The binder covered a surface of bacterial fluoroacetyl-CoA thioesterase made up of a small polar patch, a helix with neighboring strands, and a C-terminal helix that mixes hydrophobic and charged side chains. The binder itself was a three-helix miniprotein of 66 residues. All structures and binding effects described here were computed, not measured.

Target sequence: MKNKLQEGMFVEKRIQTTQEMAASRFHESSPRVLSTPSLITFVQTTCADLMAPFLEKGEMAVSTRIEMNHLASTPIGMTVTIKAEIIKIEDKRIYFKVEAFDEVEKIASGYNDMYIIDEERFERGIKRKLTGVKKNHSGY

Starting design: DEKEFAEILELAEELIDNRGKMSKEEKEKEYMKIYIKADNLMENTDSQSIIMYLANILAFLKYIIQ

A model of the two together, with the target as the first chain:
Amino acid sequence: MKNKLQEGMFVEKRIQTTQEMAASRFHESSPRVLSTPSLITFVQTTCADLMAPFLEKGEMAVSTRIEMNHLASTPIGMTVTIKAEIIKIEDKRIYFKVEAFDEVEKIASGYNDMYIIDEERFERGIKRKLTGVKKNHSGY
Amino acid sequence: DEKEFAEILELAEELIDNRGKMSKEEKEKEYMKIYIKADNLMENTDSQSIIMYLANILAFLKYIIQ
């Protein structure tokens, strides 16, 4: 690790959309389009991947708040490009500005706030939530 | 939806615990199974906390199965 996370760092990631990323309604007679949850997942993973080389061993990044305007539908099979830039850093909180494009147009814009946490704590949190059903949903 | 959320968590825990005994192809297949269930629940819930938690789970799972 030679550098810290810095404002202005950015990443561009291309993601091939596949049938499992389609909106939940599955029907052979309808065009399949990228779901909003899949787009959210793409944004989160893109930002986390940018951060990963700068994290200490045993750390991970999680999203704590996502604001996204999903502006247009994307047929499954198209490539989606995610552009993400660090616009602010406050201790363990990393703020991203994000945009998404398909092969035709801009399809989303917004923000993703990331927080650096302990991996083992996150894993244990999954087990606790499974045991407790409907315990604290915030996880933070 | 609570039942679906619990199913997703159970599958995630199983993948986390068993990944060391799985081939890359087996891990990816199990991840996709979880992904589809999570995507469906996220589309059908009004809970922002569930949506965020599922997104973080999917990202974590993708990371650890690489």

The binder's first helix lay along target Lys127, Lys129 and Leu130. Its second covered the target patch around Glu20, Ser24 and Ser38, and its third ran across target Gln44, Met60 and Phe122. Each trial altered the running best, initially the starting design, and was compared with it.

## Trial 1: F5M and E10K

In the binder's first helix, Phe5 rested on target Lys129 and Glu10 on target Leu130. With F5M and E10K, predicted binding was essentially unchanged, and neither was kept. The methionine found no steady partner and the lysine only grazed Leu130, suggesting that the original contacts contributed little in this design.

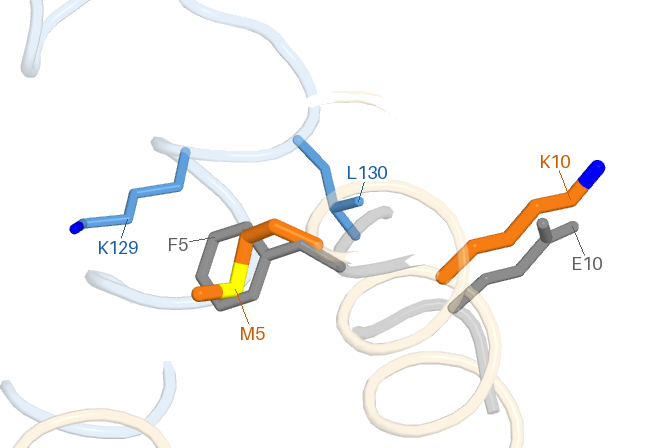
F5M and E10K beside target Lys129 and Leu130, with old side chains in gray, new ones in orange and target residues in blue. The close-ups each come from a single predicted structure, whose polar contacts are dashed; the text goes by what most predictions agree on, which may be fewer bonds.

## Trial 2: N40A

N40A shortened a second-helix asparagine that brushed target Ser24. The substitution was predicted to be neutral and was set aside. Alanine touched the serine just as lightly, and new contacts from binder Phe5 and Ala6 to target Val133 brought no evident benefit.

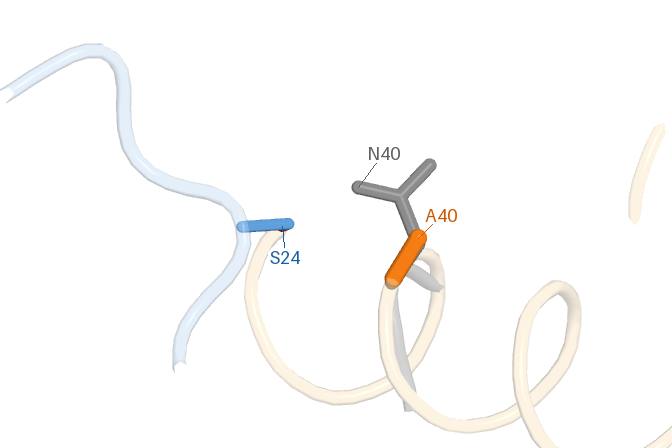
N40A beside target Ser24.

## Trial 3: S49A

Binder Ser49, in the third helix, had no stable target contact. S49A left predicted binding about the same and was not retained. Alanine also lacked a partner, so the hydroxyl was probably dispensable for recognition.

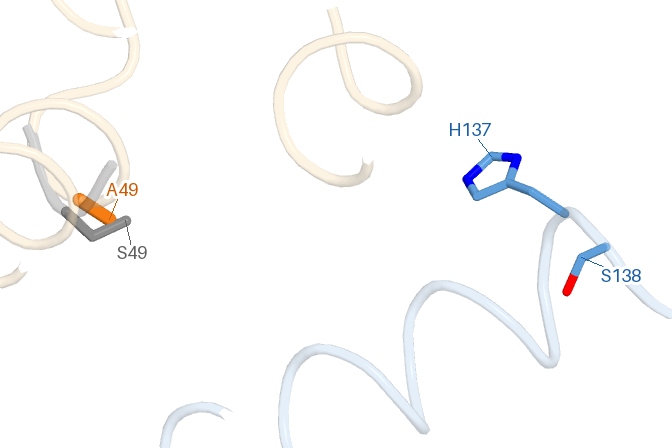
S49A with target His137 and Ser138.

## Trial 4: E13A and Y35F

E13A trimmed a first-helix glutamate lying against target Lys127. Y35F altered a second-helix tyrosine that touched target Met21 and hydrogen-bonded to target Ser38. The calculation showed no real preference, and the starting design stood. Binder Ala13 skimmed target Leu130, while Phe35 settled against target Ser38 and Thr41. That packing, with a new hydrogen bond from binder Asn40 to target Ser24, may have offset the losses.

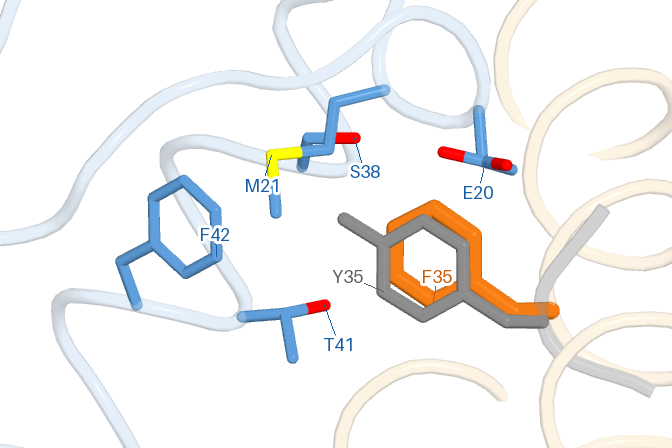
Y35F among target Glu20, Met21, Ser38, Thr41 and Phe42.

## Trial 5: F5E

F5E put an acid in place of the ring resting on target Lys129. Predicted binding held level, and the substitution was dropped. The glutamate formed a salt bridge with that lysine, but ion pairs must repay the cost of shedding water, and this one perhaps only matched the lost packing.

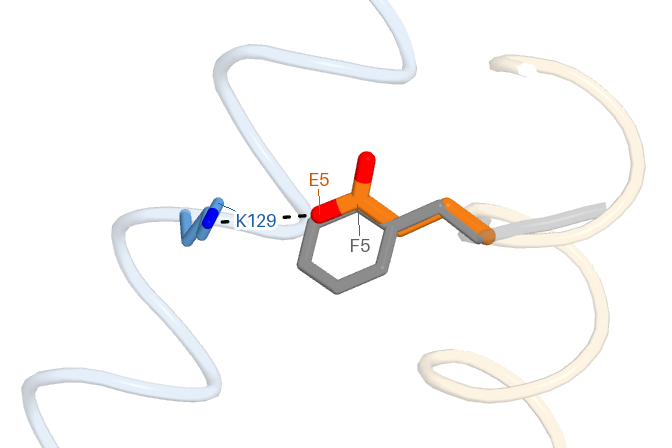
F5E beside target Lys129.

## Trial 6: F60R

Phe60, in the binder's third helix, nestled among target Met60, Glu119, Phe122 and Glu123. F60R was strongly disfavored by the calculation and rejected. The variant could not be placed reliably on the target, leaving its contacts unknown. A flexible, charged side chain was plausibly a poor replacement for a ring in this partly hydrophobic site.

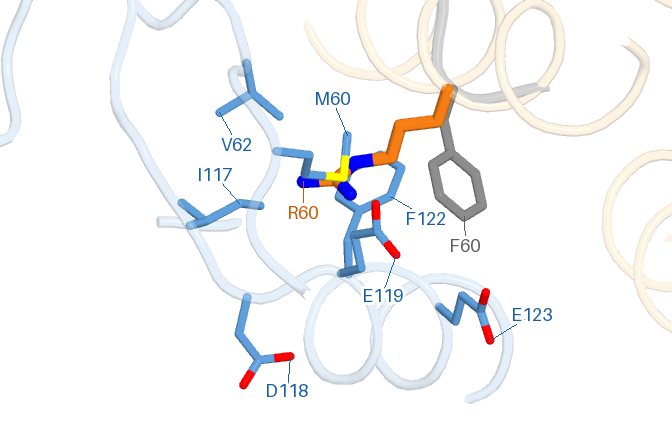
F60R, superimposed on the earlier design's pose, with target residues including Met60, Glu119, Phe122 and Glu123.

## Trial 7: A59L

A59L enlarged a third-helix alanine that scarcely reached target Gln44 and Thr45. Predicted binding was greatly improved, and the variant became the running best. Leucine packed against both residues and target Ala48, probably filling space that a methyl group had left open. Even polar residues offer carbon surfaces for such packing. Elsewhere, binder Phe60 gained contact with target Ile126, and binder Asn40 hydrogen-bonded to target Ser24.

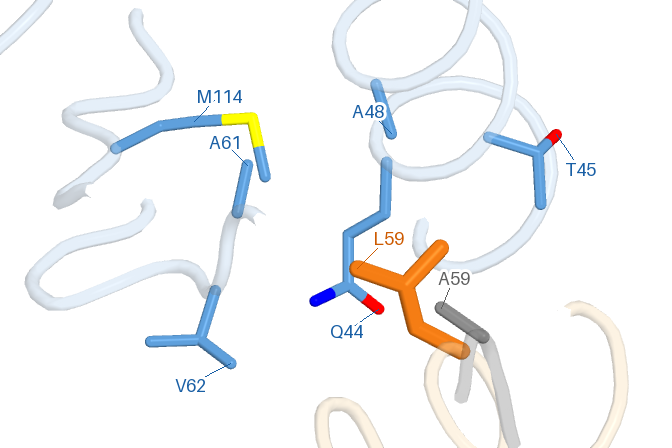
A59L with target residues including Gln44, Thr45 and Ala48.

## Trial 8: N40R and L59A

N40R replaced the asparagine bonded to target Ser24, and L59A removed the leucine lying on target Gln44, Thr45 and Ala48. The pair underperformed badly in silico and was discarded. Both new side chains made only glancing contacts, and binder Phe60 lost target Ile126. Given trial 7, losing the leucine was the likely main cause, although arginine may have contributed.

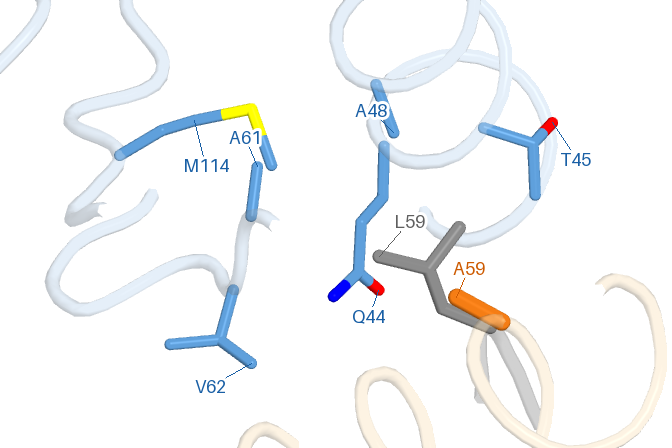
L59A with target residues including Gln44, Thr45 and Ala48.

## Trial 9: E10Y and M32H

In the running best, Glu10 touched target Leu130 and formed a salt bridge with target Lys134, while second-helix Met32 leaned on target Glu20. E10Y with M32H was predicted to diminish binding and was not adopted. Both new rings kept the packing partners, but the salt bridge disappeared. That loss may explain the result, though the histidine's effect could not be separated.

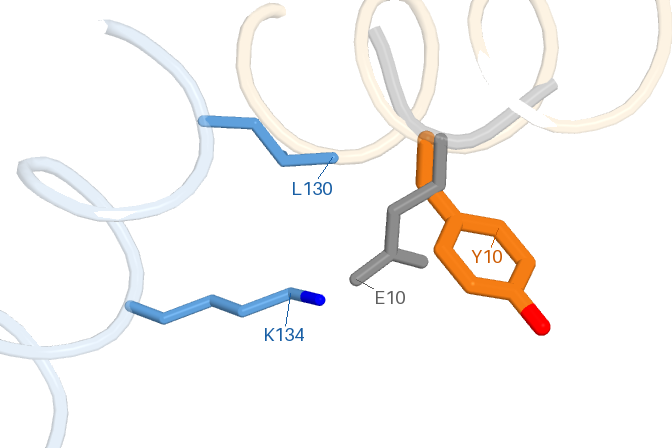
E10Y beside target Leu130 and Lys134.

## Trial 10: A6L and F60S

A6L extended a first-helix alanine just within reach of target Leu130 and Val133, while F60S removed the ring contacting target Met60, Phe122 and Ile126. Predicted binding was reduced, so the running best stood. The leucine engaged target Leu130, Val133 and Lys134, but the serine retained only Phe122. Lost aromatic packing probably outweighed the gains.

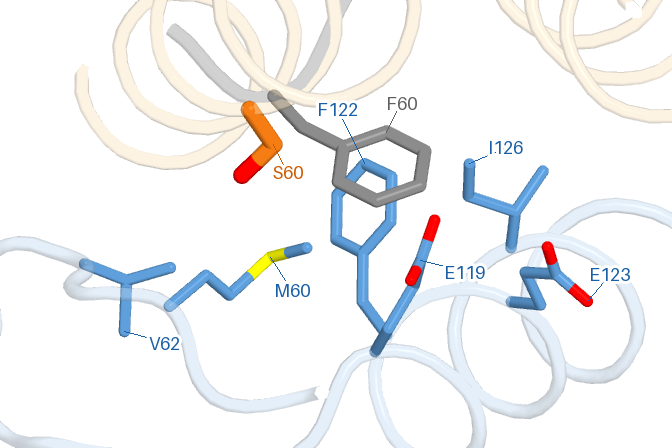
F60S with target residues including Met60, Phe122 and Ile126.

## Trial 11: E10I and M32R

E10I replaced the glutamate contacting target Leu130 and Lys134, and M32R the methionine on target Glu20. The combination was predicted to be deleterious and was rejected. Isoleucine kept Leu130 but could not pair with the lysine, and arginine hardly met Glu20 despite their opposite charges. As in trial 9, the missing salt bridge, the missing methionine or both could have been responsible.

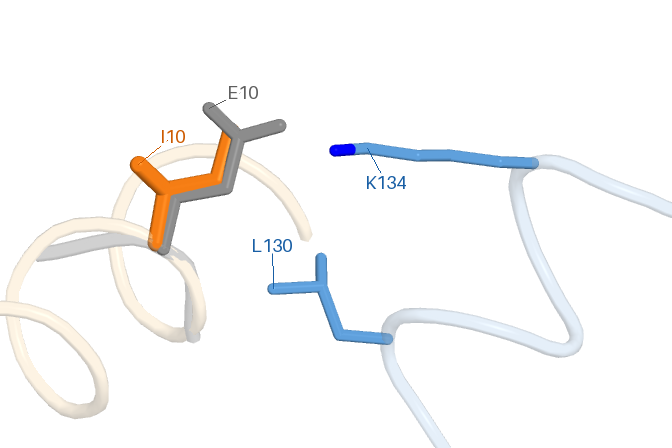
E10I beside target Leu130 and Lys134.

## Trial 12: I16L and I57L

Binder Ile16, in the first helix, lay against target Glu123, and third-helix Ile57 against target Ile126. The variant carrying I16L and I57L outperformed the running best in silico and replaced it. The leucines kept the same partners. Elsewhere, binder Arg19 formed a salt bridge with target Glu123, and binder Asp17 no longer sat close to that like charge. Binder Lys3 and Tyr63 also reached target His137 and Ala48, respectively. Altered branching may have let the helices settle differently, but neither substitution could be credited alone.

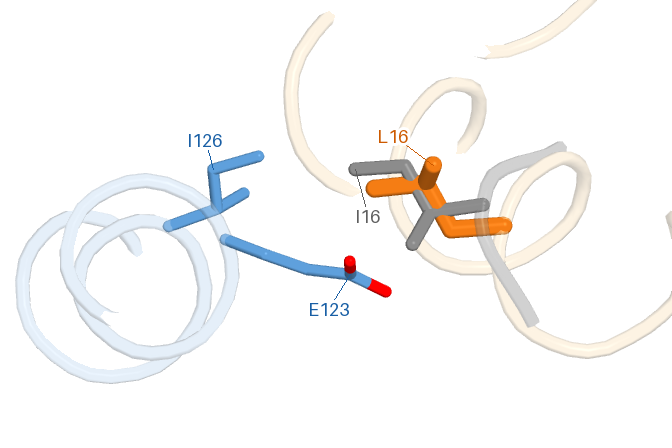
I16L beside target Glu123 and Ile126.

## Trial 13: K3E and F60R

K3E reversed the charge of a first-helix lysine touching target His137. F60R replaced the ring enclosed by target Met60, Glu119, Phe122, Glu123 and Ile126. Predicted binding fell sharply, and neither was kept. The glutamate had no lasting contact, while the arginine formed salt bridges with Glu119 and Glu123 but lost Ile126. Together with trial 6, this suggested that charge pairing could not replace the ring's fit.

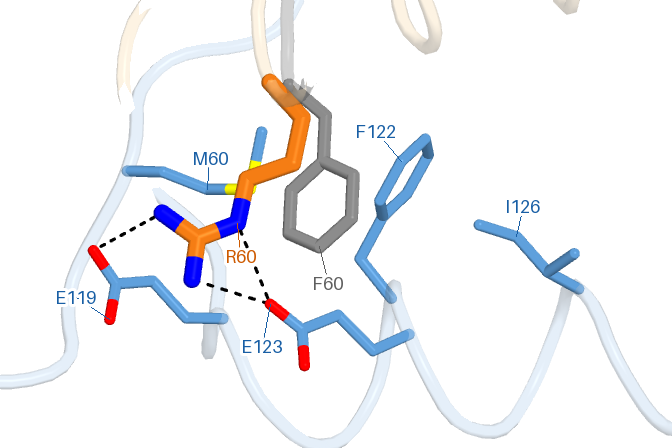
F60R among target Met60, Glu119, Phe122, Glu123 and Ile126.

## Trial 14: D46G

D46G removed a binder loop side chain that made no persistent contact with the target. It was neutral in the calculation and was not carried forward. Glycine made none either, consistent with a position outside the interface.

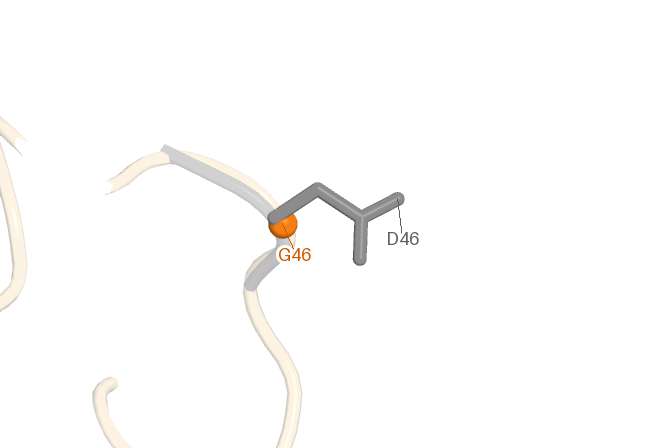
D46G, with no target residue near enough to be drawn.

## Trial 15: L59A and Y63Q

L59A cut back the leucine on target Gln44, Thr45 and Ala48. One helical turn along, Y63Q replaced a tyrosine that touched Ala48 and hydrogen-bonded to the side chain and backbone of target Asp49. The calculation heavily disfavored the pair, which was discarded. Alanine only brushed Gln44 and Thr45, and glutamine grazed target Glu119. The binder seemed to lose much of its grip on the target helix bearing Ala48, although the tyrosine's share was not isolated.

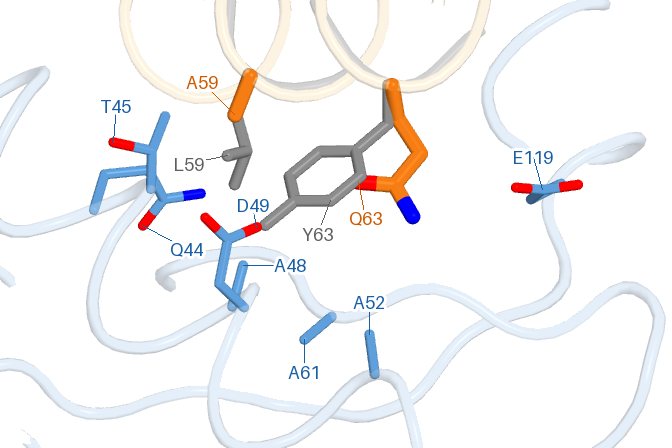
L59A and Y63Q with target residues including Gln44, Thr45, Ala48, Asp49 and Glu119.

## Trial 16: A6M and Y53F

Binder Ala6 lightly touched target Leu130 and Val133, and third-helix Tyr53 rested on target Lys129. A6M with Y53F left predicted binding much as it was, and the running best remained. Methionine reached target Val133, Lys134 and His137, while phenylalanine kept Lys129 and added target Ile126. The contacts did not explain why this extra packing brought no gain.

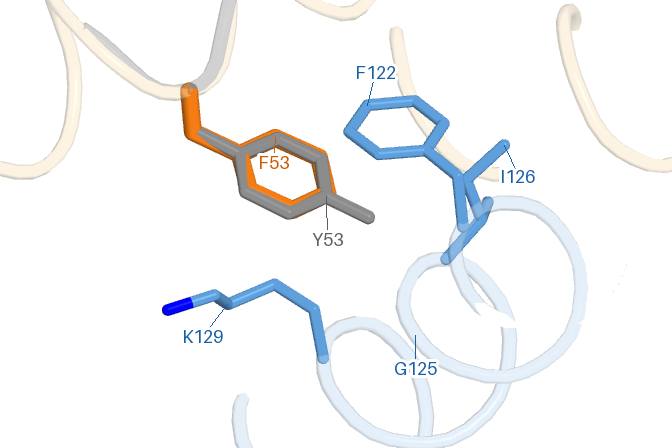
Y53F with target Phe122, Gly125, Ile126 and Lys129.

## Trial 17: I36L and N40D

In the second helix, I36L changed an isoleucine lying on target Glu20, and N40D the asparagine bonded to target Ser24. Together they were predicted to be neutral and were not retained. Each replacement preserved its predecessor's interaction, probably because it was similar in size and, for aspartate, could still accept a hydrogen bond.

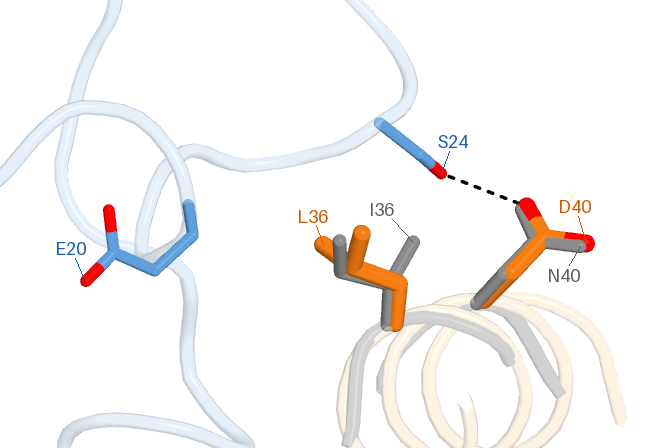
I36L and N40D beside target Glu20 and Ser24.

## The resulting interface

The best design overall came from trial 12 and carried I16L, I57L and A59L. Its interface was modelled with confidence, and its predicted binding was greatly improved over the start.

Final design: DEKEFAEILELAEELLDNRGKMSKEEKEKEYMKIYIKADNLMENTDSQSIIMYLANLLLFLKYIIQ

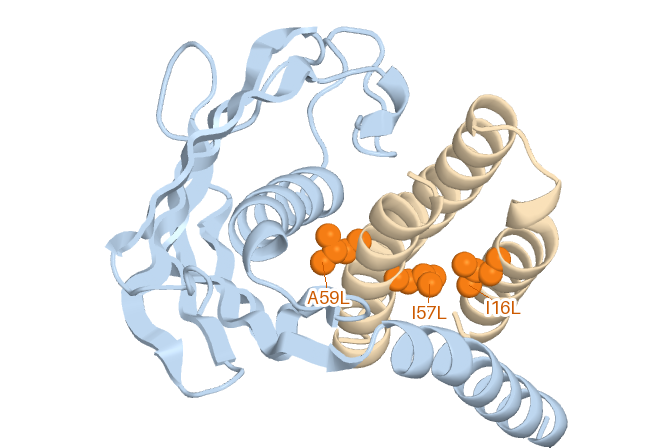
The final complex, with the target in pale blue, the binder in pale orange and the side chains introduced by I16L, I57L and A59L as orange spheres.

The predictions favored a binder anchored by hydrophobic side chains on its third helix: leucine at position 59 against target Gln44, Thr45 and Ala48, and phenylalanine at 60 against target Met60, Phe122 and Ile126. Leucines at binder positions 16 and 57 were favored as a pair. With less certainty, because they came from paired substitutions, the results also supported keeping binder Tyr63 near target Asp49, Glu10 near target Lys134 and Met32 on target Glu20.

Binder positions 5, 46 and 49 tolerated the substitutions tried, and extra contacts or salt bridges did not reliably boost predicted binding. The clearest changes to avoid, by these calculations, were shrinking Leu59 to alanine and exchanging Phe60 for arginine, even with the target's acidic residues close by.